# Antibody Fv designs against the KEOPS complex Pcc1-like subunit from Acidianus

Target sequence: MKANIKIVADSYYAKEIVESMKIDNVDIPKGMDIKMSYTKNQIIVELSIEVTSSKSILTLRNTADEILEQITLLNNLLQKKDR

Starting Fv, with each chain numbered sequentially: VH: QVQLQQSGPGLVKPSGTLSLTCAVSGASISNFLHLSWVRQSPGRGLEWIGGIYIKGITKYSPSLKSRVTMSVDQPKNQFSLHLTSVTAADTAVYYCARRQLSNLYWGQGTLVTVSS VL: DIQLTQSPSSLSVSVGDRVTITCRASQARSTFFAWYQQKPGKAPKLLLYAVSVLYSGVPSRFSGSGSGTDFTLTISSLQPEDFATYYCQHYYYEYFFGGGTKVEIK

Computed backbone of the complex, before any changes:
Amino acid sequence: MKANIKIVADSYYAKEIVESMKIDNVDIPKGMDIKMSYTKNQIIVELSIEVTSSKSILTLRNTADEILEQITLLNNLLQKKDR
Amino acid sequence: QVQLQQSGPGLVKPSGTLSLTCAVSGASISNFLHLSWVRQSPGRGLEWIGGIYIKGITKYSPSLKSRVTMSVDQPKNQFSLHLTSVTAADTAVYYCARRQLSNLYWGQGTLVTVSS
Amino acid sequence: DIQLTQSPSSLSVSVGDRVTITCRASQARSTFFAWYQQKPGKAPKLLLYAVSVLYSGVPSRFSGSGSGTDFTLTISSLQPEDFATYYCQHYYYEYFFGGGTKVEIK
């Protein structure tokens, strides 16, 4: 059984944020998949995890929270640099 | 596949400047979320010195910001640490690091001794 | 600024023991807590992030928990390769580290 979260975030810096957050060698929790993409003005992150215990749901939630907070941080930094 | 290789002198005289360089291989330095320097001393453990974020935005630890600068050399794919007016309290192992999501990927470490 | 207070500062333990290390933050914070293992002469190695998420390749005998200001690292059955110093970290914008816990095997 899999559990999923999809994050869609508006950002004028979608390309820059996604390219900076992608990694060539993703070290992610066992049984989890993370896909990042963007449109012109949106960041799209799709997370899924194989549910093997109650810890699987906590892992999914905490990883999604971390990604969302990192997107927010990067967007704010880029907005400040632009004025 | 991304590797961090440090270089720089291991001995610095008091009141001098500590200068270290971290060479990155396997990816462009401009693609990283956060590049940082961390130091570790026997009496104080691990201490974040500062970092370079996306688009060259820099932040420094408040306790060190008057003496620290960091810079990027994009053609060489390197970033550097400069800490001025050093004392014996600055003797430590210095690590460069990069952040990818939740992890810090560390360089090999450089022991820098501040001594006459 | 957040201060992280680790306890104990050191332990002397036997193979097979259950080890618990505590990290207390000076202010209640979100889930941006990690645990690192460091062996002599080497850089720290990530064990857990986001309080309880096990990093890839880390043995399942390591676990993390906590909320608010109190966070723990647990080793359920200590192995000979687990002697090391362990650090907690808060890693949102600026990085804050605990003072470390040296785990020595008797």
């Amino acid at each position: 059984m899999k559990a999923n979260i999809k994050i869609v975030a508006d950002s004028y810096y979608a390309k820059e944020i996604v390219e900076s957050m992608k990694i060539d060698n993703v070290d992610i929790p066992k049984g989890m998949d993370i896909k990042m993409s963007y449109t012109k003005n949106q960041i799209i992150v799709e997370l899924s995890i194989e549910v093997t215990s109650s810890k699987s749901i906590l892992t999914l939630r905490n990883t999604a929270d971390e990604i969302l907070e990192q997107i927010t941080l990067l967007n704010n930094l880029l907005q400040k640099k632009d004025r | 596949q991304v590797q961090l290789q440090q270089s720089g002198p291991g001995l610095v005289k008091p009141s001098g400047t500590l200068s270290l360089t971290c060479a990155v291989s396997g990816a462009s330095i401009s693609n990283f979320l956060h590049l940082s320097w961390v130091r570790q001393s026997p009496g104080r453990g691990l201490e974040w010195i500062g970092g370079i974020y996306i688009k060259g935005i820099t932040k420094y630890s408040p306790s060190l910001k008057s003496r620290v600068t960091m810079s990027v050399d994009q053609p060489k794919n390197q970033f550097s640490l400069h800490l001025t007016s050093v004392t014996a309290a600055d003797t430590a192992v210095y690590y460069c690091a990069r952040r990818q999501l939740s992890n810090l990927y560390w360089g090999q470490g450089t022991l820098v001794t501040v001594s006459s | 600024d957040i201060q992280l207070t680790q306890s104990p500062s050191s332990l002397s333990v036997s193979v097979g023991d259950r080890v618990t290390i505590t990290c207390r933050a000076s202010q209640a914070r979100s889930t941006f807590f990690a645990w690192y293992q460091q062996k002599p002469g080497k850089a720290p190695k990530l064990l857990l992030y986001a309080v309880s998420v096990l990093y890839s390749g880390v043995p399942s005998r390591f676990s993390g928990s906590g909320s608010g200001t109190d966070f723990t690292l647990t080793i359920s059955s200590l192995q000979p390769e687990d002697f090391a110093t362990y650090y907690c970290q808060h890693y949102y914008y600026e990085y804050f580290f605990g003072g470390g816990t040296k785990v020595e095997i008797k």

All structures and binding outcomes here are computed predictions, untested by experiment.

## 1. VH L33I and VL Y93L

Combining VH L33I with VL Y93L ranks better than the start and becomes the current lead. In CDR-H1, isoleucine keeps target M21 but trades S20 and L74 for Q70. In CDR-L3, leucine covers target L73 and L77 as tyrosine did, a reasonable match for these nonpolar helix residues. Either substitution could supply the gain.

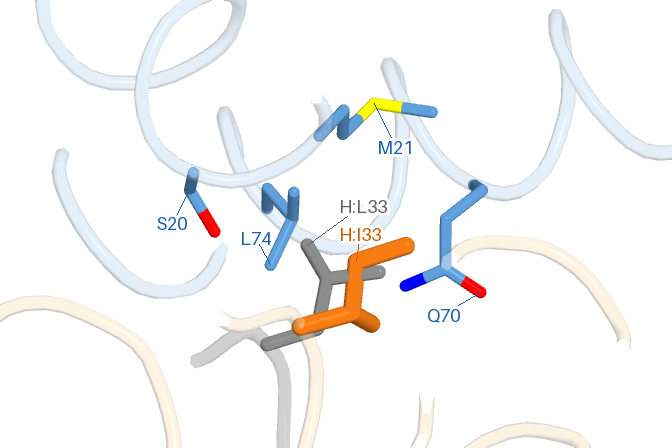
VH L33I beside target S20, M21, Q70 and L74, with the old side chain gray, the new one orange and target residues blue. Dashes in these pictures mark polar contacts in a single prediction; the text goes by what most predictions agree on, which may be fewer bonds.

## 2. VH S102D and VL Y49S

With VH S102D and VL Y49S, the design ranks far worse and has no reliable modeled pose. Both original residues graze target E66, and framework Y49 also brushes target P29. Charge repulsion from the aspartate or loss of the ring's support could be responsible.

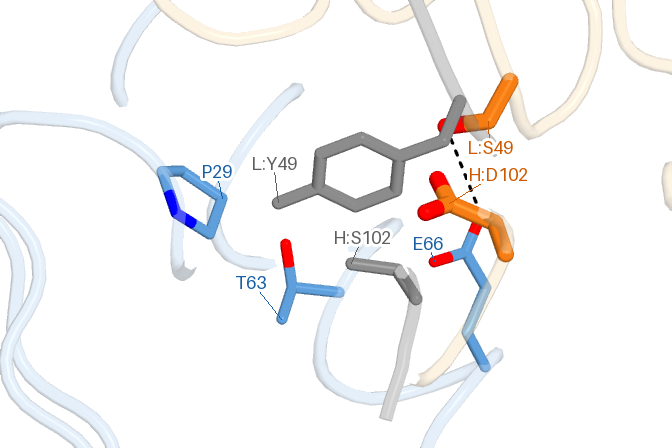
VH S102D and VL Y49S with target P29, T63 and E66.

## 3. VL T31V

VL T31V ranks better and is carried forward. The CDR-L1 threonine has no consistent contact, whereas valine rests against target N62, D65 and E66. Replacing a hydroxyl with a methyl probably suits the carbon portions of these polar helix residues. VL S52 and S56 also gain contacts with target L58 and D27, respectively.

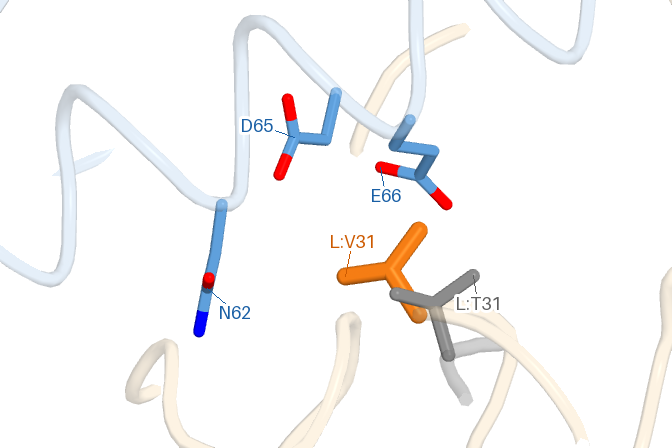
VL T31V with target N62, D65 and E66.

## 4. VL F32K

The VL F32K design ranks worse. Lysine retains the ring's contacts with target E66 and E69, adding a salt bridge to E66 and a hydrogen bond to Q70. However, VH R99 loses its own bridge to E66, and VH I33 leaves target M21 and Q70. The new bonds seem to come at the expense of existing interactions.

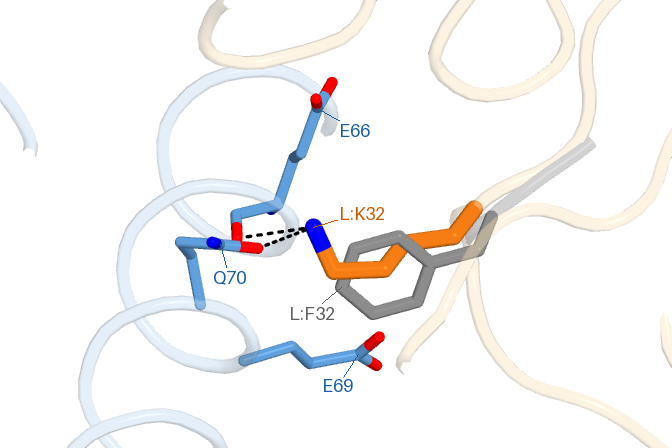
VL F32K with target E66, E69 and Q70.

## 5. VH N103K and VL Y92G

Together, VH N103K and VL Y92G rank about level with the current lead, and neither is kept. Lysine preserves the hydrogen bond to the target D27 backbone but loses V26 and forms no salt bridge. Glycine gives up tyrosine's contact with target L73, while its backbone bonds to Q70. These exchanges may offset one another.

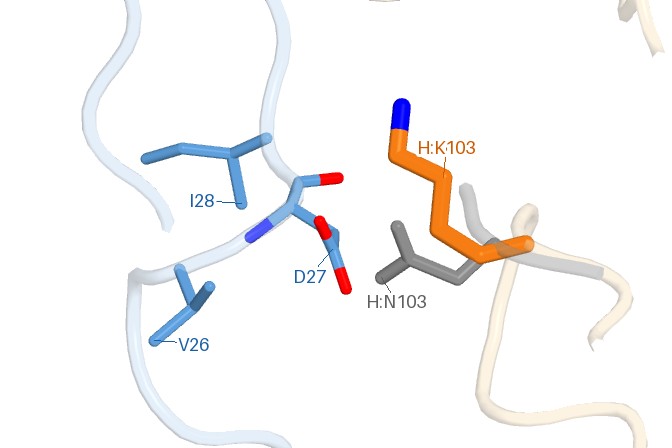
VH N103K with target V26, D27 and I28.

## 6. VL A50Y and VL L93R

Pairing VL A50Y with VL L93R ranks far worse, leaving the binding pose uncertain. A50 in CDR-L2 lies against target N62 and E66 and bonds to N62 through its backbone, so tyrosine may not fit. Arginine, meanwhile, puts a charge where leucine meets target L73 and L77. Either could disrupt the interface.

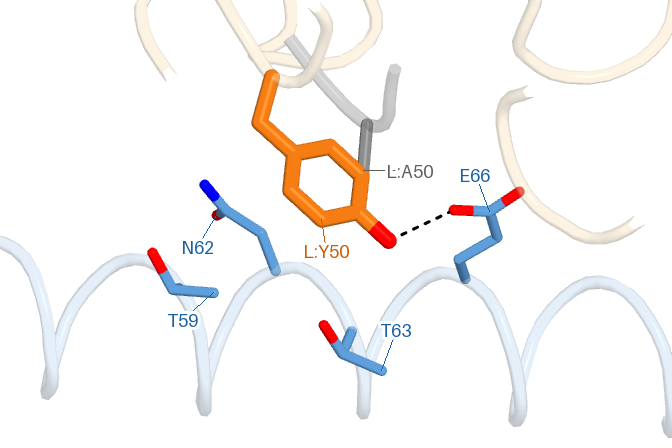
VL A50Y with target T59, N62, T63 and E66.

## 7. VL R29I and VL Y92G

VL R29I with VL Y92G ranks better, giving a new lead. Neither residue at VL 29 makes a lasting target contact, and glycine only skims target L73. Elsewhere, VH I57 gains target L78, while VL Y55 loses its bond to target D27. The contacts do not explain the gain, which might reflect altered loop conformation.

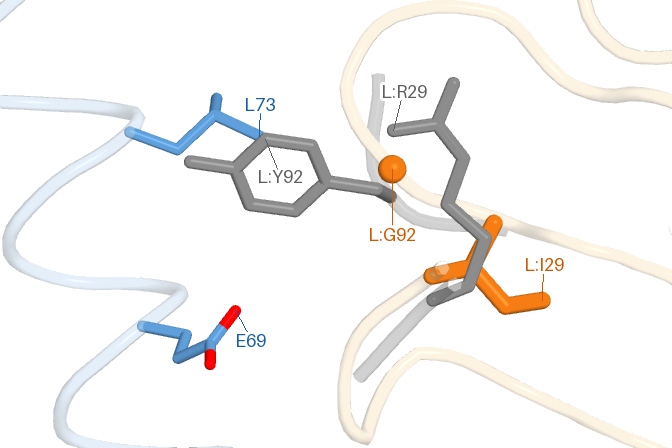
VL Y92G and VL R29I with target E69 and L73.

## 8. VL S52F

On its own, VL S52F ranks far worse. The CDR-L2 serine touches target L58 and hydrogen-bonds to N62; phenylalanine touches both but cannot form that bond. VH F32 and Q100 also lose their bonds to the target S20 backbone, suggesting that the ring shifts the Fv in this setting.

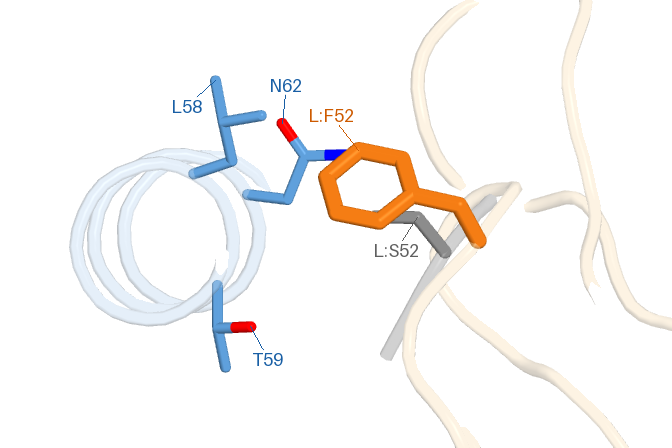
VL S52F with target L58, T59 and N62.

## 9. VL S30V

VL S30V leaves the ranking essentially unchanged and is not adopted. Serine's hydrogen bond to target E69 gives way to a glancing contact, and VL V31 loses target N62. This CDR-L1 bond appears dispensable.

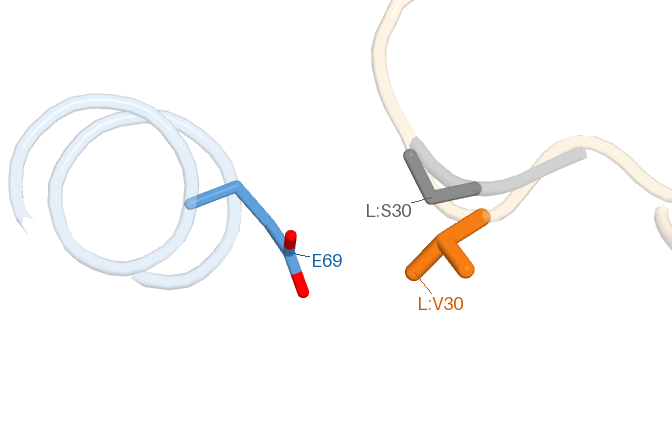
VL S30V with target E69.

## 10. VL S52F and VL V53I

When VL S52F comes with VL V53I, the design ranks about the same as the current lead, which stays. Phenylalanine again lacks the bond to target N62 but now spreads across K55, L58, T59 and N62. Isoleucine keeps valine's contacts with target P29 and T59. Compared with design 8, V53I offsets the penalty, perhaps by letting the ring lie differently along the helix.

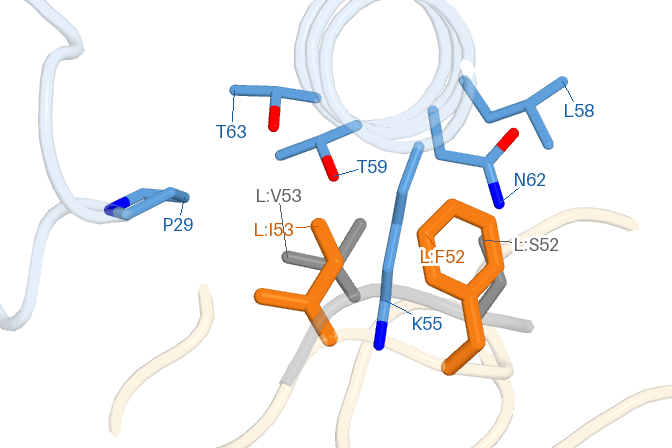
VL S52F and VL V53I with target P29, K55, L58, T59, N62 and T63.

## 11. VL F32E and VL G92R

The combination of VL F32E and VL G92R ranks worse. Glutamate keeps only target E69 from the ring's contacts with E66, E69 and Q70, and brings negative charge to an acidic surface. Arginine forms a salt bridge with target E69, but VL Y49 and A50 lose E66. The bridge apparently cannot repay these losses.

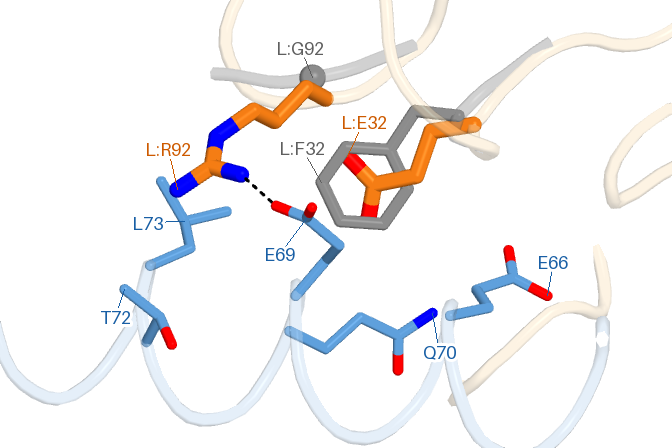
VL F32E and VL G92R with target E66, E69, Q70, T72 and L73.

## 12. VH I57L and VH L101I

Swapping isomers through VH I57L and VH L101I makes little difference to the ranking, so the lead stands. In CDR-H2, leucine holds target L77 and K81 but drops L78. In CDR-H3, isoleucine retains target I23, M36 and I67 and adds M21. Both sites stay aliphatic, which probably explains the tolerance.

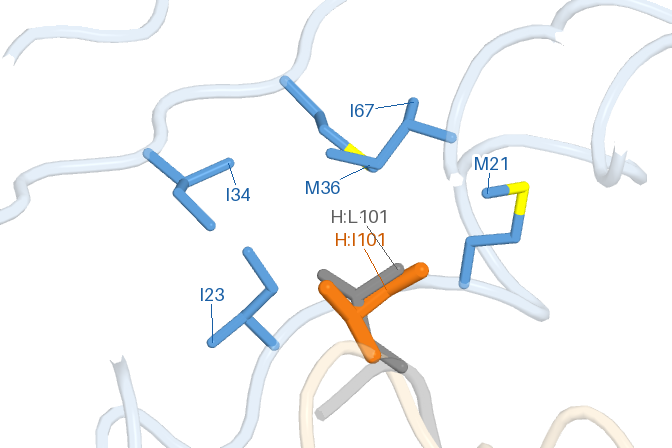
VH L101I with target M21, I23, I34, M36 and I67.

## 13. VH F32I and VL F32N

Introducing VH F32I and VL F32N gives a design that ranks worse. VH 32 loses its backbone-to-backbone hydrogen bond with target S20, and the smaller VL asparagine only brushes target E66 and E69. The salt bridge from VH R98 to target D24 also disappears. Both chains lose contact, so the cost cannot be assigned to one substitution.

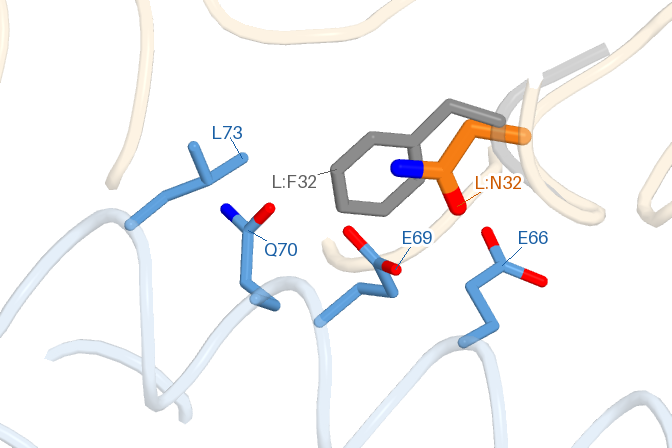
VL F32N with target E66, E69, Q70 and L73.

## 14. VH R98N and VL F32Y

VH R98N plus VL F32Y ranks worse. Neutral asparagine forfeits the CDR-H3 salt bridge to target D24. Tyrosine keeps target E66 and E69, reaches L73 and hydrogen-bonds to Q70. Yet VH R99 loses its bridge to target E66, and the VH bonds to target S20 vanish. Tyrosine's own effect remains unresolved.

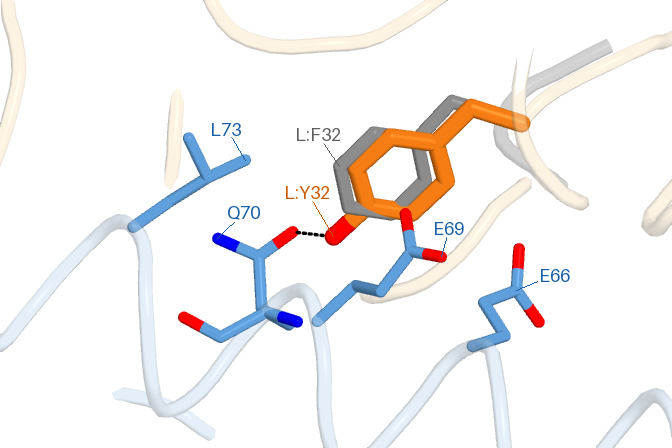
VL F32Y with target E66, E69, Q70 and L73.

## 15. VH S102I and VL S56H

A design carrying VH S102I and VL S56H ranks worse. Serine at VH 102 lightly borders the target loop from V26 to P29, whereas isoleucine settles against P29. Histidine keeps the VL contact with target D27. VL V53 loses target P29 and VL A50 loses E66, so the added bulk may displace its neighbors.

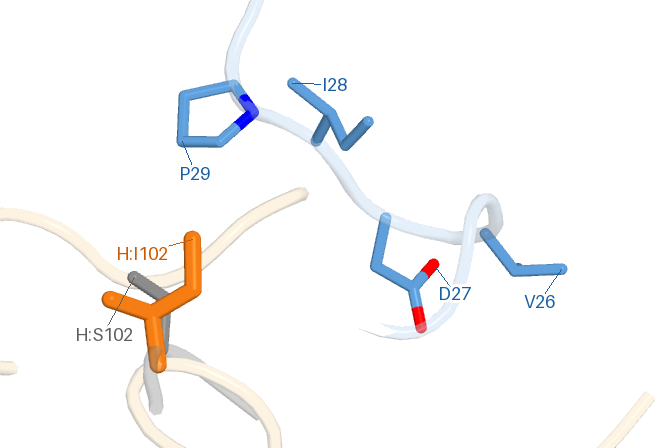
VH S102I with target V26, D27, I28 and P29.

## 16. VH Q100H

VH Q100H ranks worse. The CDR-H3 glutamine hydrogen-bonds to the target backbone at S20, M21 and K22. Histidine keeps the M21 and K22 bonds and leans on K22 and V26, but misses S20. The VH F32 bond to target S20 and the VH R98 bridge to target D24 also go. A flexible amide probably fits this helix end better than a rigid ring.

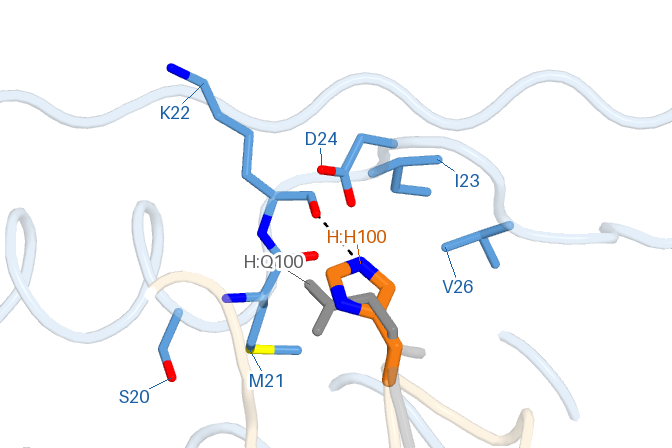
VH Q100H with target S20, M21, K22, I23, D24 and V26.

## The best design

Design 7 is the best overall, ranking far better than the start with a confidently predicted interface. It carries VH L33I and VL R29I, T31V, Y92G and Y93L.

Final sequence: VH: QVQLQQSGPGLVKPSGTLSLTCAVSGASISNFIHLSWVRQSPGRGLEWIGGIYIKGITKYSPSLKSRVTMSVDQPKNQFSLHLTSVTAADTAVYYCARRQLSNLYWGQGTLVTVSS VL: DIQLTQSPSSLSVSVGDRVTITCRASQAISVFFAWYQQKPGKAPKLLLYAVSVLYSGVPSRFSGSGSGTDFTLTISSLQPEDFATYYCQHYGLEYFFGGGTKVEIK

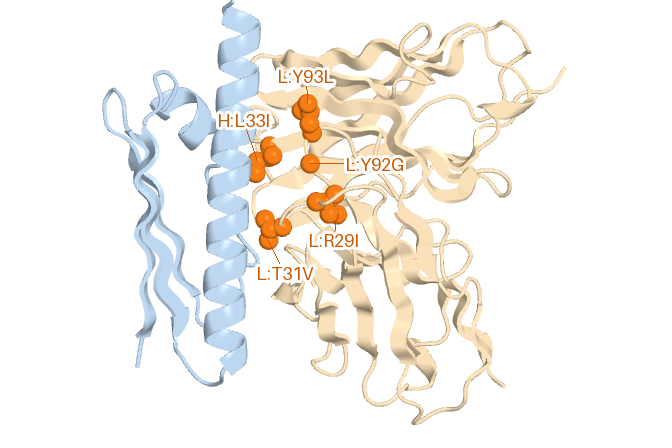
The final complex, with the target pale blue, the Fv pale orange and side chains that differ from the start as orange spheres.

## What the predictions favor

The predictions favor aliphatic side chains on the target's hydrophobic patches. VH I33 meets target M21, and leucine or isoleucine at VH 101 meets target I23, M36 and I67. VH I54, VH I57 and VL L93 together cover target L73, L77 and L78.

Around target S20 to D24, the preference is for polar interactions: the VH F32 backbone, glutamine at VH 100 and arginine at VH 98. Every design that loses the S20 bonds ranks worse.

The acidic helix face from target D65 to E69 takes nonpolar contacts from VL V31 and F32, with VH R99 and VL Y91 bonding to E66. Valine at VL 31 is the only gain traced to a single substitution. No tested replacement of VL F32 appears in an improved design, even when it adds a salt bridge or hydrogen bond.

The modeled results argue for keeping VL 50 and VH 102 small, VL 49 aromatic and VL 93 uncharged, although that evidence comes from paired substitutions. Avoid phenylalanine at VL 52 without V53I, and avoid adding bonds at the cost of established contacts.